# Nanobody variants against a Cupin type-2 domain-containing protein

Target, Cupin type-2 domain-containing protein: MEGRPMPITDPGPKPHVFDIEKATTGNDTYRTVAWTGRYLQVTLMSIPVGESIGLEVHPETDQFLRLEAGKGRCVMGPSEKDLPFQEDVEDDWAIQVPAGTWHDVINTGDEPLKLYVVYAPVHHAQGIVQQTAEDAEQDEESGKDEPPAYSVQPGEGKPDQTA

Starting nanobody, numbered sequentially along its chain: DVQLVESGGGLVQPGGSLRLSCAASGFTFSDYIVGWFRQAPGKEREFIGAIWKSTDVTFYAVSVKGRFTISRDNSKNTLYLQMNSLRPEDTAVYYCAATGANSSREEKYGYWGQGTLVTVSS

Folding the sequences together gives this model.
Amino acid sequence: MEGRPMPITDPGPKPHVFDIEKATTGNDTYRTVAWTGRYLQVTLMSIPVGESIGLEVHPETDQFLRLEAGKGRCVMGPSEKDLPFQEDVEDDWAIQVPAGTWHDVINTGDEPLKLYVVYAPVHHAQGIVQQTAEDAEQDEESGKDEPPAYSVQPGEGKPDQTA
Amino acid sequence: DVQLVESGGGLVQPGGSLRLSCAASGFTFSDYIVGWFRQAPGKEREFIGAIWKSTDVTFYAVSVKGRFTISRDNSKNTLYLQMNSLRPEDTAVYYCAATGANSSREEKYGYWGQGTLVTVSS
């Protein structure tokens, strides 16, 4: 099986086109970054049965999630203990997570949950591949999973109308 | 001091119902996934279902979906397992367990009760 093309290689902030449905459903990693621009980033995720992305909040990042296979439950709210927004989700559904919103997506189905995520601004290292949630935690602790220097981050305050 | 204590096990006829309780002390449910497992004699421990931290999200193993229901009473810090349409194959020791992880996989659970025996026999 050596020589089989990798399904996704992140070229950085260059023009790029790919079959996102096939890439997403074919991804078996916890996270693979598929494309990283200056302002947004596309990642692919696979969440095992009985697991979740993890309850978290991004103070200055919006997220768009699109499910391509499986079934789950999305929870959101103002704090980790107050999550009043709750909806079942399945393939072809989209989830929008506003900045500053606590959220999780839990795999409540009987097959892996396959989804892609668009972050704005960029959140992860260009092209990083994390086979498991534990690998993702280790990458974060070791400093391997950081946005590239070319990405526009909320720095001296918050993003405004600068292009 | 975290403790989980199961109760409600016993003998029940096939087709019957039984409700198990899991009383928790030393922690608040909203910080943990709390779930049920069972182990039949001579078999590996089997995940049954769980309720997710500060939510009312539940999910179930295929073997019990539609027959078993997990609920909780926050005022009593107690988790329940309602078992309906019981079969001889449901005979097992039932365990309550808790994890702070974002995974219901067995190896992630750090707190376990001692179990309660359910026997389904004609």
């Amino acid at each position: 099986m050596e020589g089989r093309p990798m399904p996704i290689t992140d070229p950085g902030p260059k023009p790029h086109v790919f079959d996102i449905e096939k890439a997403t459903t074919g991804n078996d990693t916890y996270r693979t970054v598929a494309w990283t621009g200056r302002y947004l980033q596309v990642t692919l995720m696979s969440i095992p049965v009985g697991e979740s992305i993890g309850l978290e909040v991004h103070p200055e990042t919006d997220q768009f999630l699109r499910l391509e296979a499986g079934k789950g439950r999305c929870v959101m709210g103002p704090s980790e203990k107050d999550l009043p927004f709750q909806e079942d989700v399945e393939d072809d559904w989209a989830i929008q997570v506003p900045a500053g919103t606590w959220h999780d997506v839990i795999n409540t189905g009987d097959e892996p949950l396959k989804l892609y995520v668009v972050y704005a601004p960029v959140h992860h290292a260009q092209g990083i591949v994390q086979q498991t949630a534990e690998d993702a935690e280790q990458d974060e602790e070791s400093g391997k999973d950081e946005p590239p220097a070319y990405s526009v981050q909320p720095g001296e305050g918050k993003p405004d109308q600068t292009a | 001091d975290v403790q989980l204590v199961e109760s409600g096990g016993g003998l029940v006829q096939p087709g019957g119902s039984l409700r198990l309780s899991c009383a928790a002390s030393g922690f608040t449910f909203s910080d943990y996934i709390v779930g049920w497992f069972r182990q039949a004699p001579g078999k590996e421990r089997e995940f049954i279902g769980a309720i997710w931290k500060s939510t009312d999200v539940t999910f179930y193993a295929v073997s019990v979906k539609g027959r078993f229901t997990i609920s909780r009473d926050n005022s009593k810090n107690t988790l329940y397992l309602q078992m309906n349409s019981l079969r001889p194959e449901d005979t097992a020791v039932y365990y309550c367990a808790a994890t702070g992880a974002n995974s219901s996989r067995e190896e992630k659970y750090g707190y376990w009760g001692q179990g309660t025996l359910v026997t389904v026999s004609s």

All structures and outcomes described here were predicted by computation, not measured.

## Round 1: N102->I

Replacing the binder's N102, in CDR3, with isoleucine was predicted to destabilize the complex relative to the starting design. N102 had formed a backbone-to-backbone hydrogen bond with target S52 and rested against target G54. The variant could not be placed reliably, though a β-branched side chain may fit poorly this close to the target's loop.

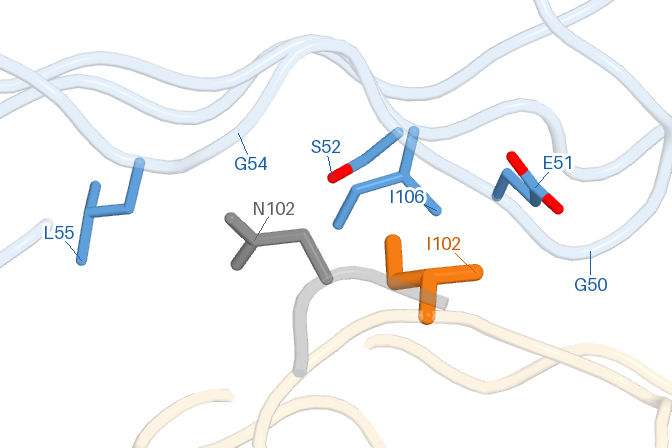
N102->I laid onto the earlier pose near target S52 and G54, with the old side chain gray, the new one orange and target residues blue. These views use one predicted model apiece and draw its polar contacts as dashes; a bond that most other predictions lack is treated as absent in the text.

## Round 2: S104->P

The CDR3 replacement S104->P came out behind the starting design in the prediction. S104 had hydrogen-bonded to the backbone of target G50 through both its backbone and its side chain. No dependable pose emerged, but proline lacks both an amide hydrogen and a hydroxyl, and its ring may have disrupted the backbone pairing.

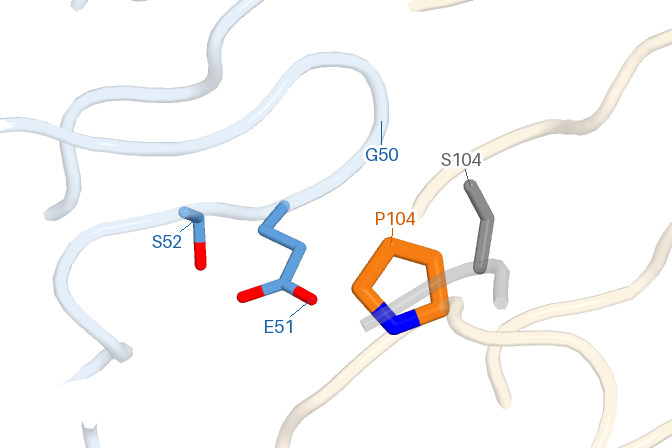
S104->P laid onto the earlier pose, beside target G50, E51 and S52.

## Round 3: N102->F

With N102->F, the nanobody was expected to be a weaker binder than the starting design. Its position on the target was uncertain. A phenyl ring may be too bulky for the place asparagine occupied beside target S52 and G54.

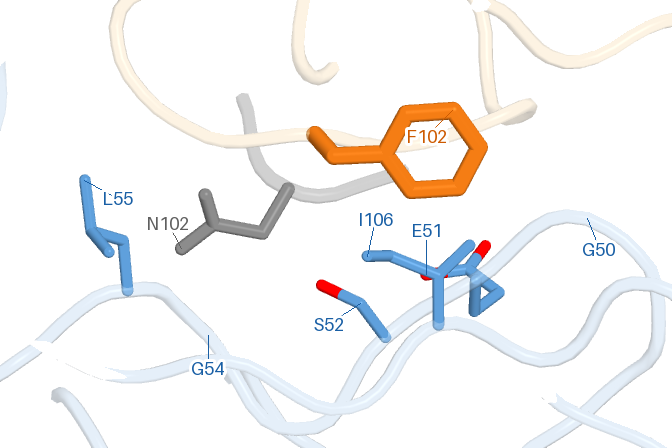
N102->F with target S52, G54, L55 and I106.

## Round 4: N102->D

N102->D also fell behind in the prediction, leaving the starting design in place. Aspartate is close to asparagine in size, yet no reliable arrangement against target S52 and G54 was obtained. Bulk alone therefore seemed insufficient to explain this position, and the neutral amide may matter too.

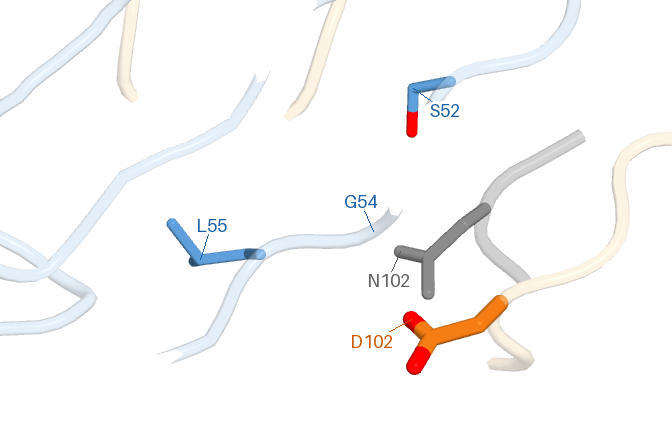
N102->D laid onto the earlier pose, near target S52, G54 and L55.

## Round 5: S54->F

In CDR2, S54->F was predicted to stabilize the complex and was carried forward. Serine had hydrogen-bonded to the backbone of target E80 and touched target K81. Phenylalanine gave up that bond but lay against target L55, E80 and K81. Covering the leucine and the aliphatic parts of the charged residues probably outweighed the lost polar contact.

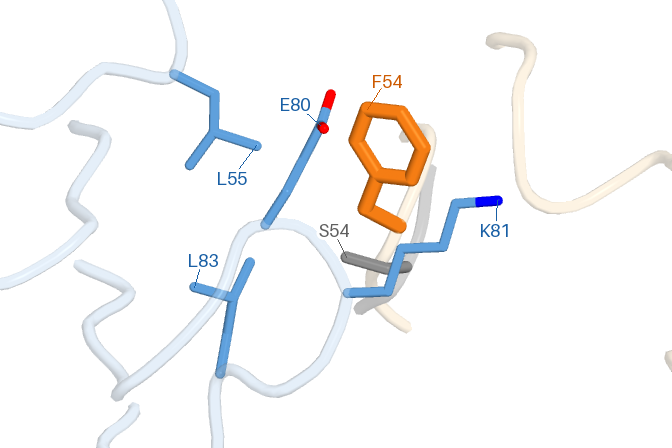
S54->F among target L55, E80, K81 and L83.

## Round 6: R105->Y

The CDR3 replacement R105->Y came out level with the best design so far in the prediction and was not kept. A salt bridge to target E51 gave way to a hydrogen bond with the backbone of target V49, suggesting an exchange of similarly useful contacts.

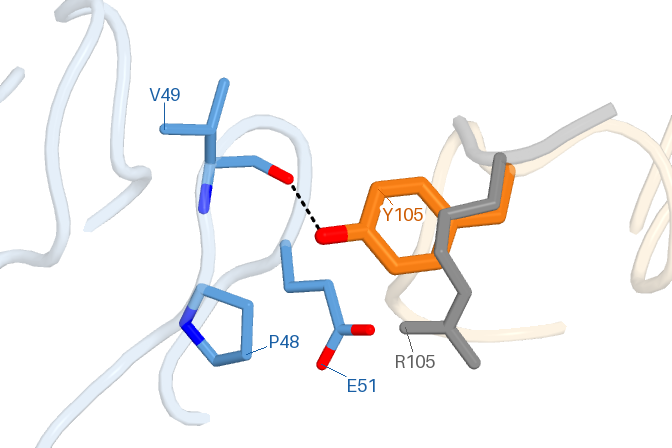
R105->Y near target P48, V49 and E51.

## Round 7: K53->P

Predicted binding was essentially unchanged by K53->P in CDR2, and lysine was retained. Neither residue made a persistent contact with the target. Nearby, binder T55 gained contact with target L83 while binder F54 lost contact with target L55, changes that may have offset each other.

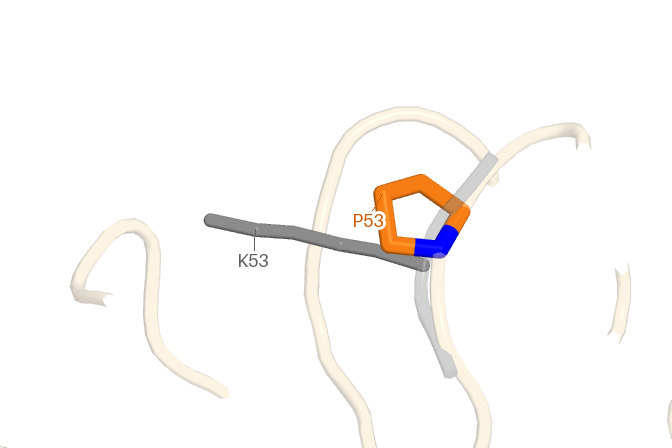
K53->P, with no target residue close enough to be drawn.

## Round 8: T55->V

T55->V, also in CDR2, was expected to give a stronger binder and joined F54 in the best design so far. Threonine had contacted only target V75, whereas valine also reached target L83 and Q86. The two side chains have similar shapes, so exchanging a hydroxyl for a methyl group probably suited this largely nonpolar patch.

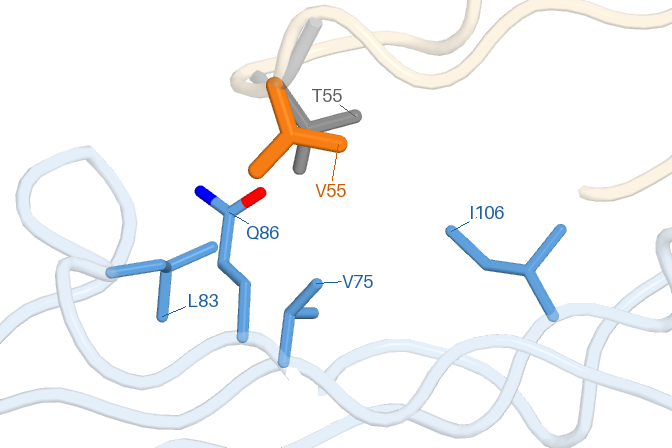
T55->V among target V75, L83, Q86 and I106.

## Round 9: D31->R

Reversing a CDR1 charge with D31->R was predicted to destabilize the complex. Aspartate had formed a salt bridge with target K81, and arginine formed one with neighboring target E80 instead. The contacts alone did not explain the difference, although the longer, more flexible arginine may cost more to hold in place.

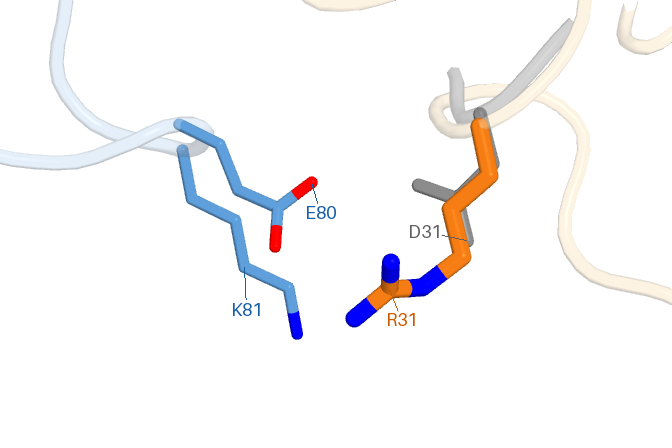
D31->R beside target E80 and K81.

## Round 10: V57->P

The CDR2 variant V57->P came out far behind the best design so far in the prediction. Valine had sat against R73 and I106 on the target's strands. The variant had no trustworthy pose, but proline's constrained backbone may have distorted the segment carrying several of the binder's contact residues.

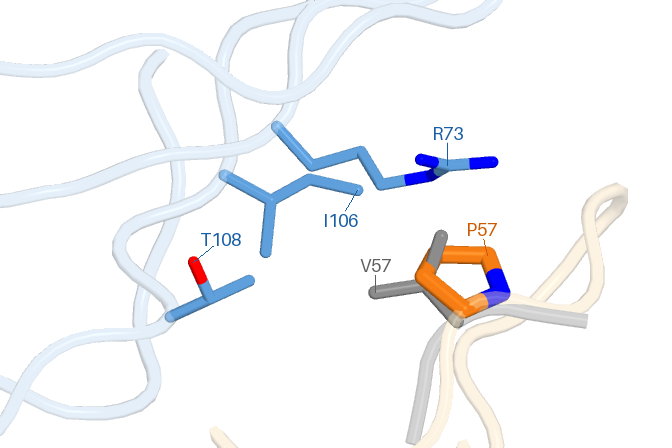
V57->P with target R73, I106 and T108.

## Round 11: S103->N

A weaker binder was expected from S103->N in CDR3. Serine had hydrogen-bonded to target E51 and nestled against it, while asparagine only grazed target G54. The backbone hydrogen bond between binder N102 and target S52 also disappeared, suggesting that the larger side chain disturbed the pairing of the two loops.

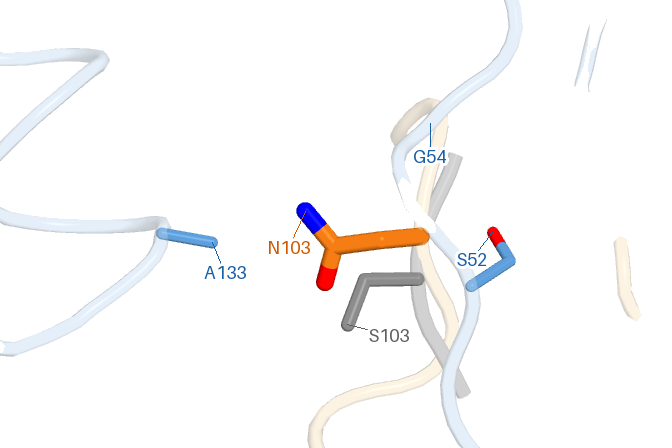
S103->N near target S52, G54 and A133, with the old binder laid onto the new pose.

## Round 12: F54->G

Removing the binder's ring with F54->G was predicted to destabilize the complex, so F54 stayed. Glycine kept none of the packing against target L55, E80 and K81. Together with the earlier comparison to serine, this pointed to side-chain coverage of that surface as the useful feature.

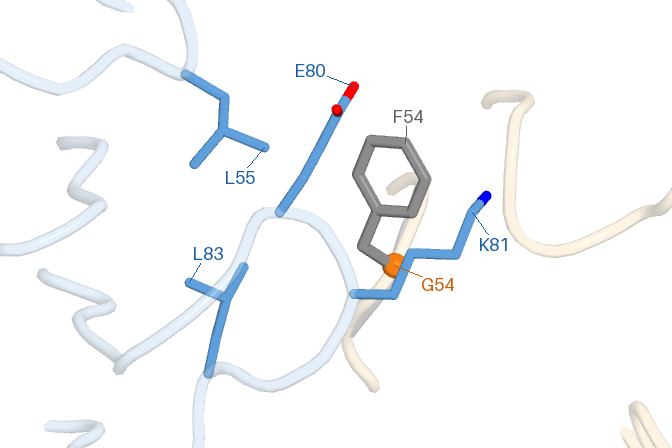
F54->G among target L55, E80, K81 and L83.

## Round 13: V57->Y

V57->Y trailed the best design so far in the prediction. Tyrosine kept contact with target I106, touched T108 and hydrogen-bonded to the backbone of N107, but lost valine's packing against R73.

The binder also shifted. Its backbone gained hydrogen bonds from F54 to target Q86 and from D56 to target R73 and Q86. Meanwhile, binder W52 left target G50 and E51, and binder F54 left target L55. The added bonds apparently did not compensate for the displaced aromatic packing.

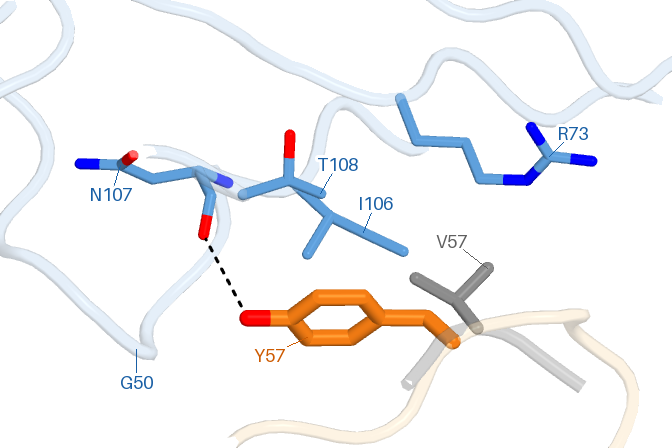
V57->Y with target R73, I106, N107 and T108.

## Round 14: N102->Y

With N102->Y, the design was expected to be a much weaker binder. Asparagine had maintained its backbone hydrogen bond with target S52, whereas the tyrosine variant could not be positioned with confidence. Like isoleucine, phenylalanine and aspartate before it, tyrosine suggested a narrow preference for a compact, neutral, polar residue here.

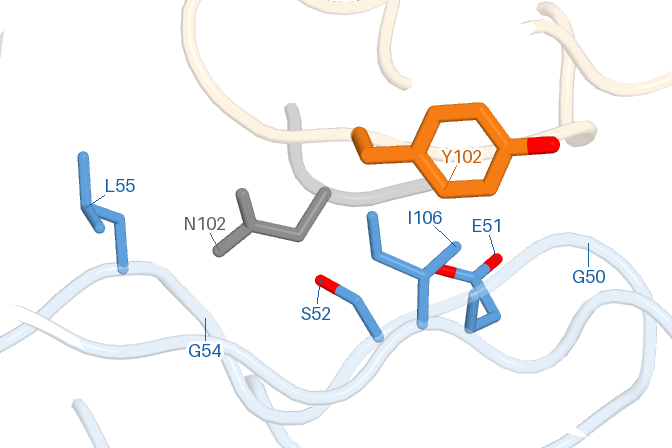
N102->Y near target S52, G54, L55 and I106.

## Round 15: S104->I

S104->I came out ahead in the prediction and was carried forward alongside F54 and V55. Isoleucine preserved the backbone-to-backbone hydrogen bond with target G50 and replaced serine's side-chain bond with packing against that glycine. Binder F59 also gained contacts with target I106 and N107. Given the proline result, the backbone bond appeared to matter more than the hydroxyl, with glycine leaving room for a nonpolar neighbor.

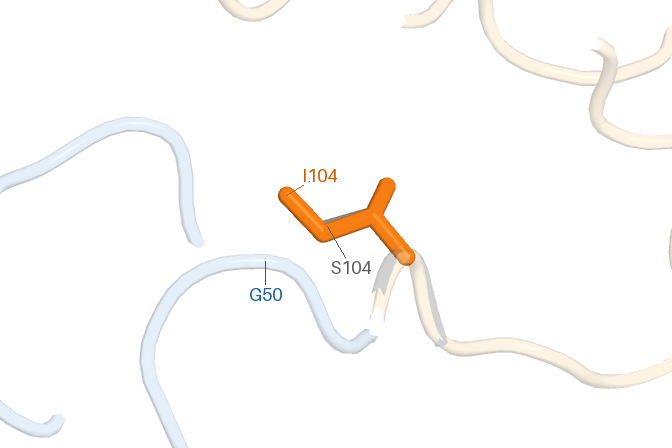
S104->I beside target G50.

## Round 16: K108->R

The CDR3 replacement K108->R was predicted to leave the stability of the complex about the same, and it was not adopted. Both residues formed a salt bridge with E134 in a target helix, so either positive side chain seemed adequate.

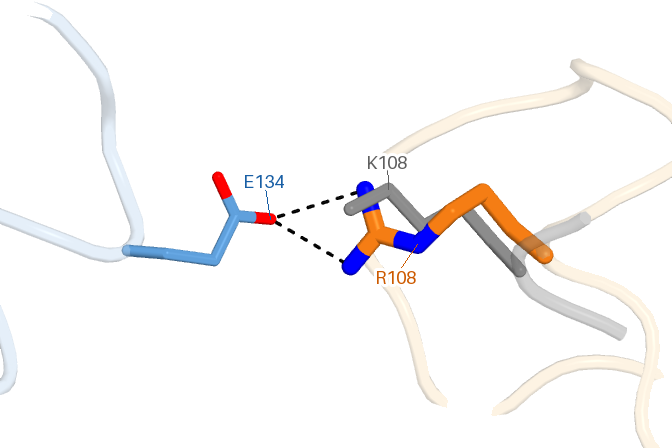
K108->R beside target E134.

## Round 17: F59->Y

Adding a hydroxyl in CDR2 through F59->Y was expected to weaken binding, and phenylalanine was kept. F59 had lain against target G50, I106, N107 and T108. Tyrosine hydrogen-bonded to the backbone of target N107 but packed only against G50. Satisfying the hydroxyl may have drawn the ring away from its broader contact.

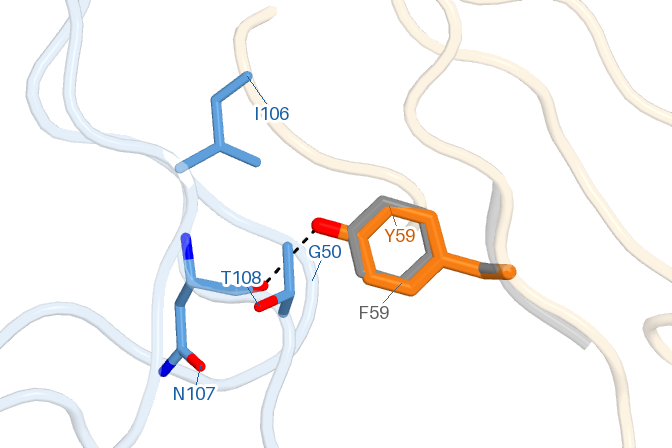
F59->Y among target G50, I106, N107 and T108.

## Final design and target preferences

The best design overall combined S54->F, T55->V and S104->I. It came out far ahead of the starting design in the prediction, and its interface was modelled with confidence.

Final sequence: DVQLVESGGGLVQPGGSLRLSCAASGFTFSDYIVGWFRQAPGKEREFIGAIWKFVDVTFYAVSVKGRFTISRDNSKNTLYLQMNSLRPEDTAVYYCAATGANSIREEKYGYWGQGTLVTVSS

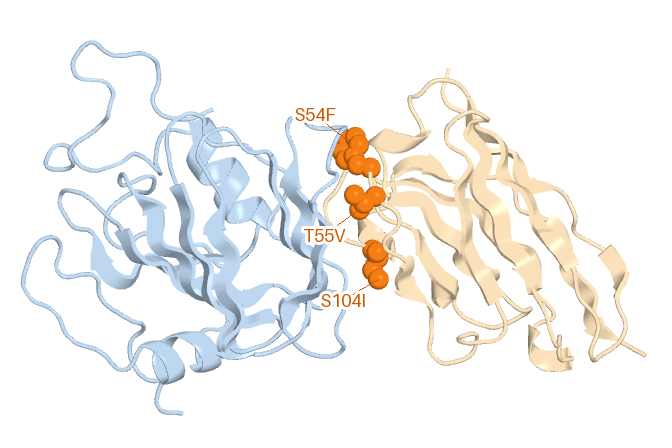
The whole final complex, with the target pale blue, the binder pale orange and the side chains from S54->F, T55->V and S104->I as orange spheres.

The predictions favored a nonpolar CDR2 face. Binder W52 covered target G50, E51, S52 and I106, while an aromatic F54 lay against target L55, E80 and K81. Compact valines suited binder position 55, beside target V75, L83 and Q86, and position 57, beside target R73 and I106. Binder F59 spanned target G50 and I106 to T108.

In CDR3, they favored close backbone pairing with the target's G50 to S52 loop, supported by binder N102, a small S103 and a nonpolar I104. Complementary charges completed the interface, with binder D31 facing target K81 and lysine or arginine at binder position 108 facing target E134. Binder positions 53 and 105 tolerated the replacement tried at each.

The binder changes that the predictions disfavored were proline at 57 or 104, glycine at 54, arginine at 31, asparagine at 103 and every tested replacement of N102. They also disfavored tyrosine at 57 or 59, where new hydrogen bonds came at the expense of existing packing.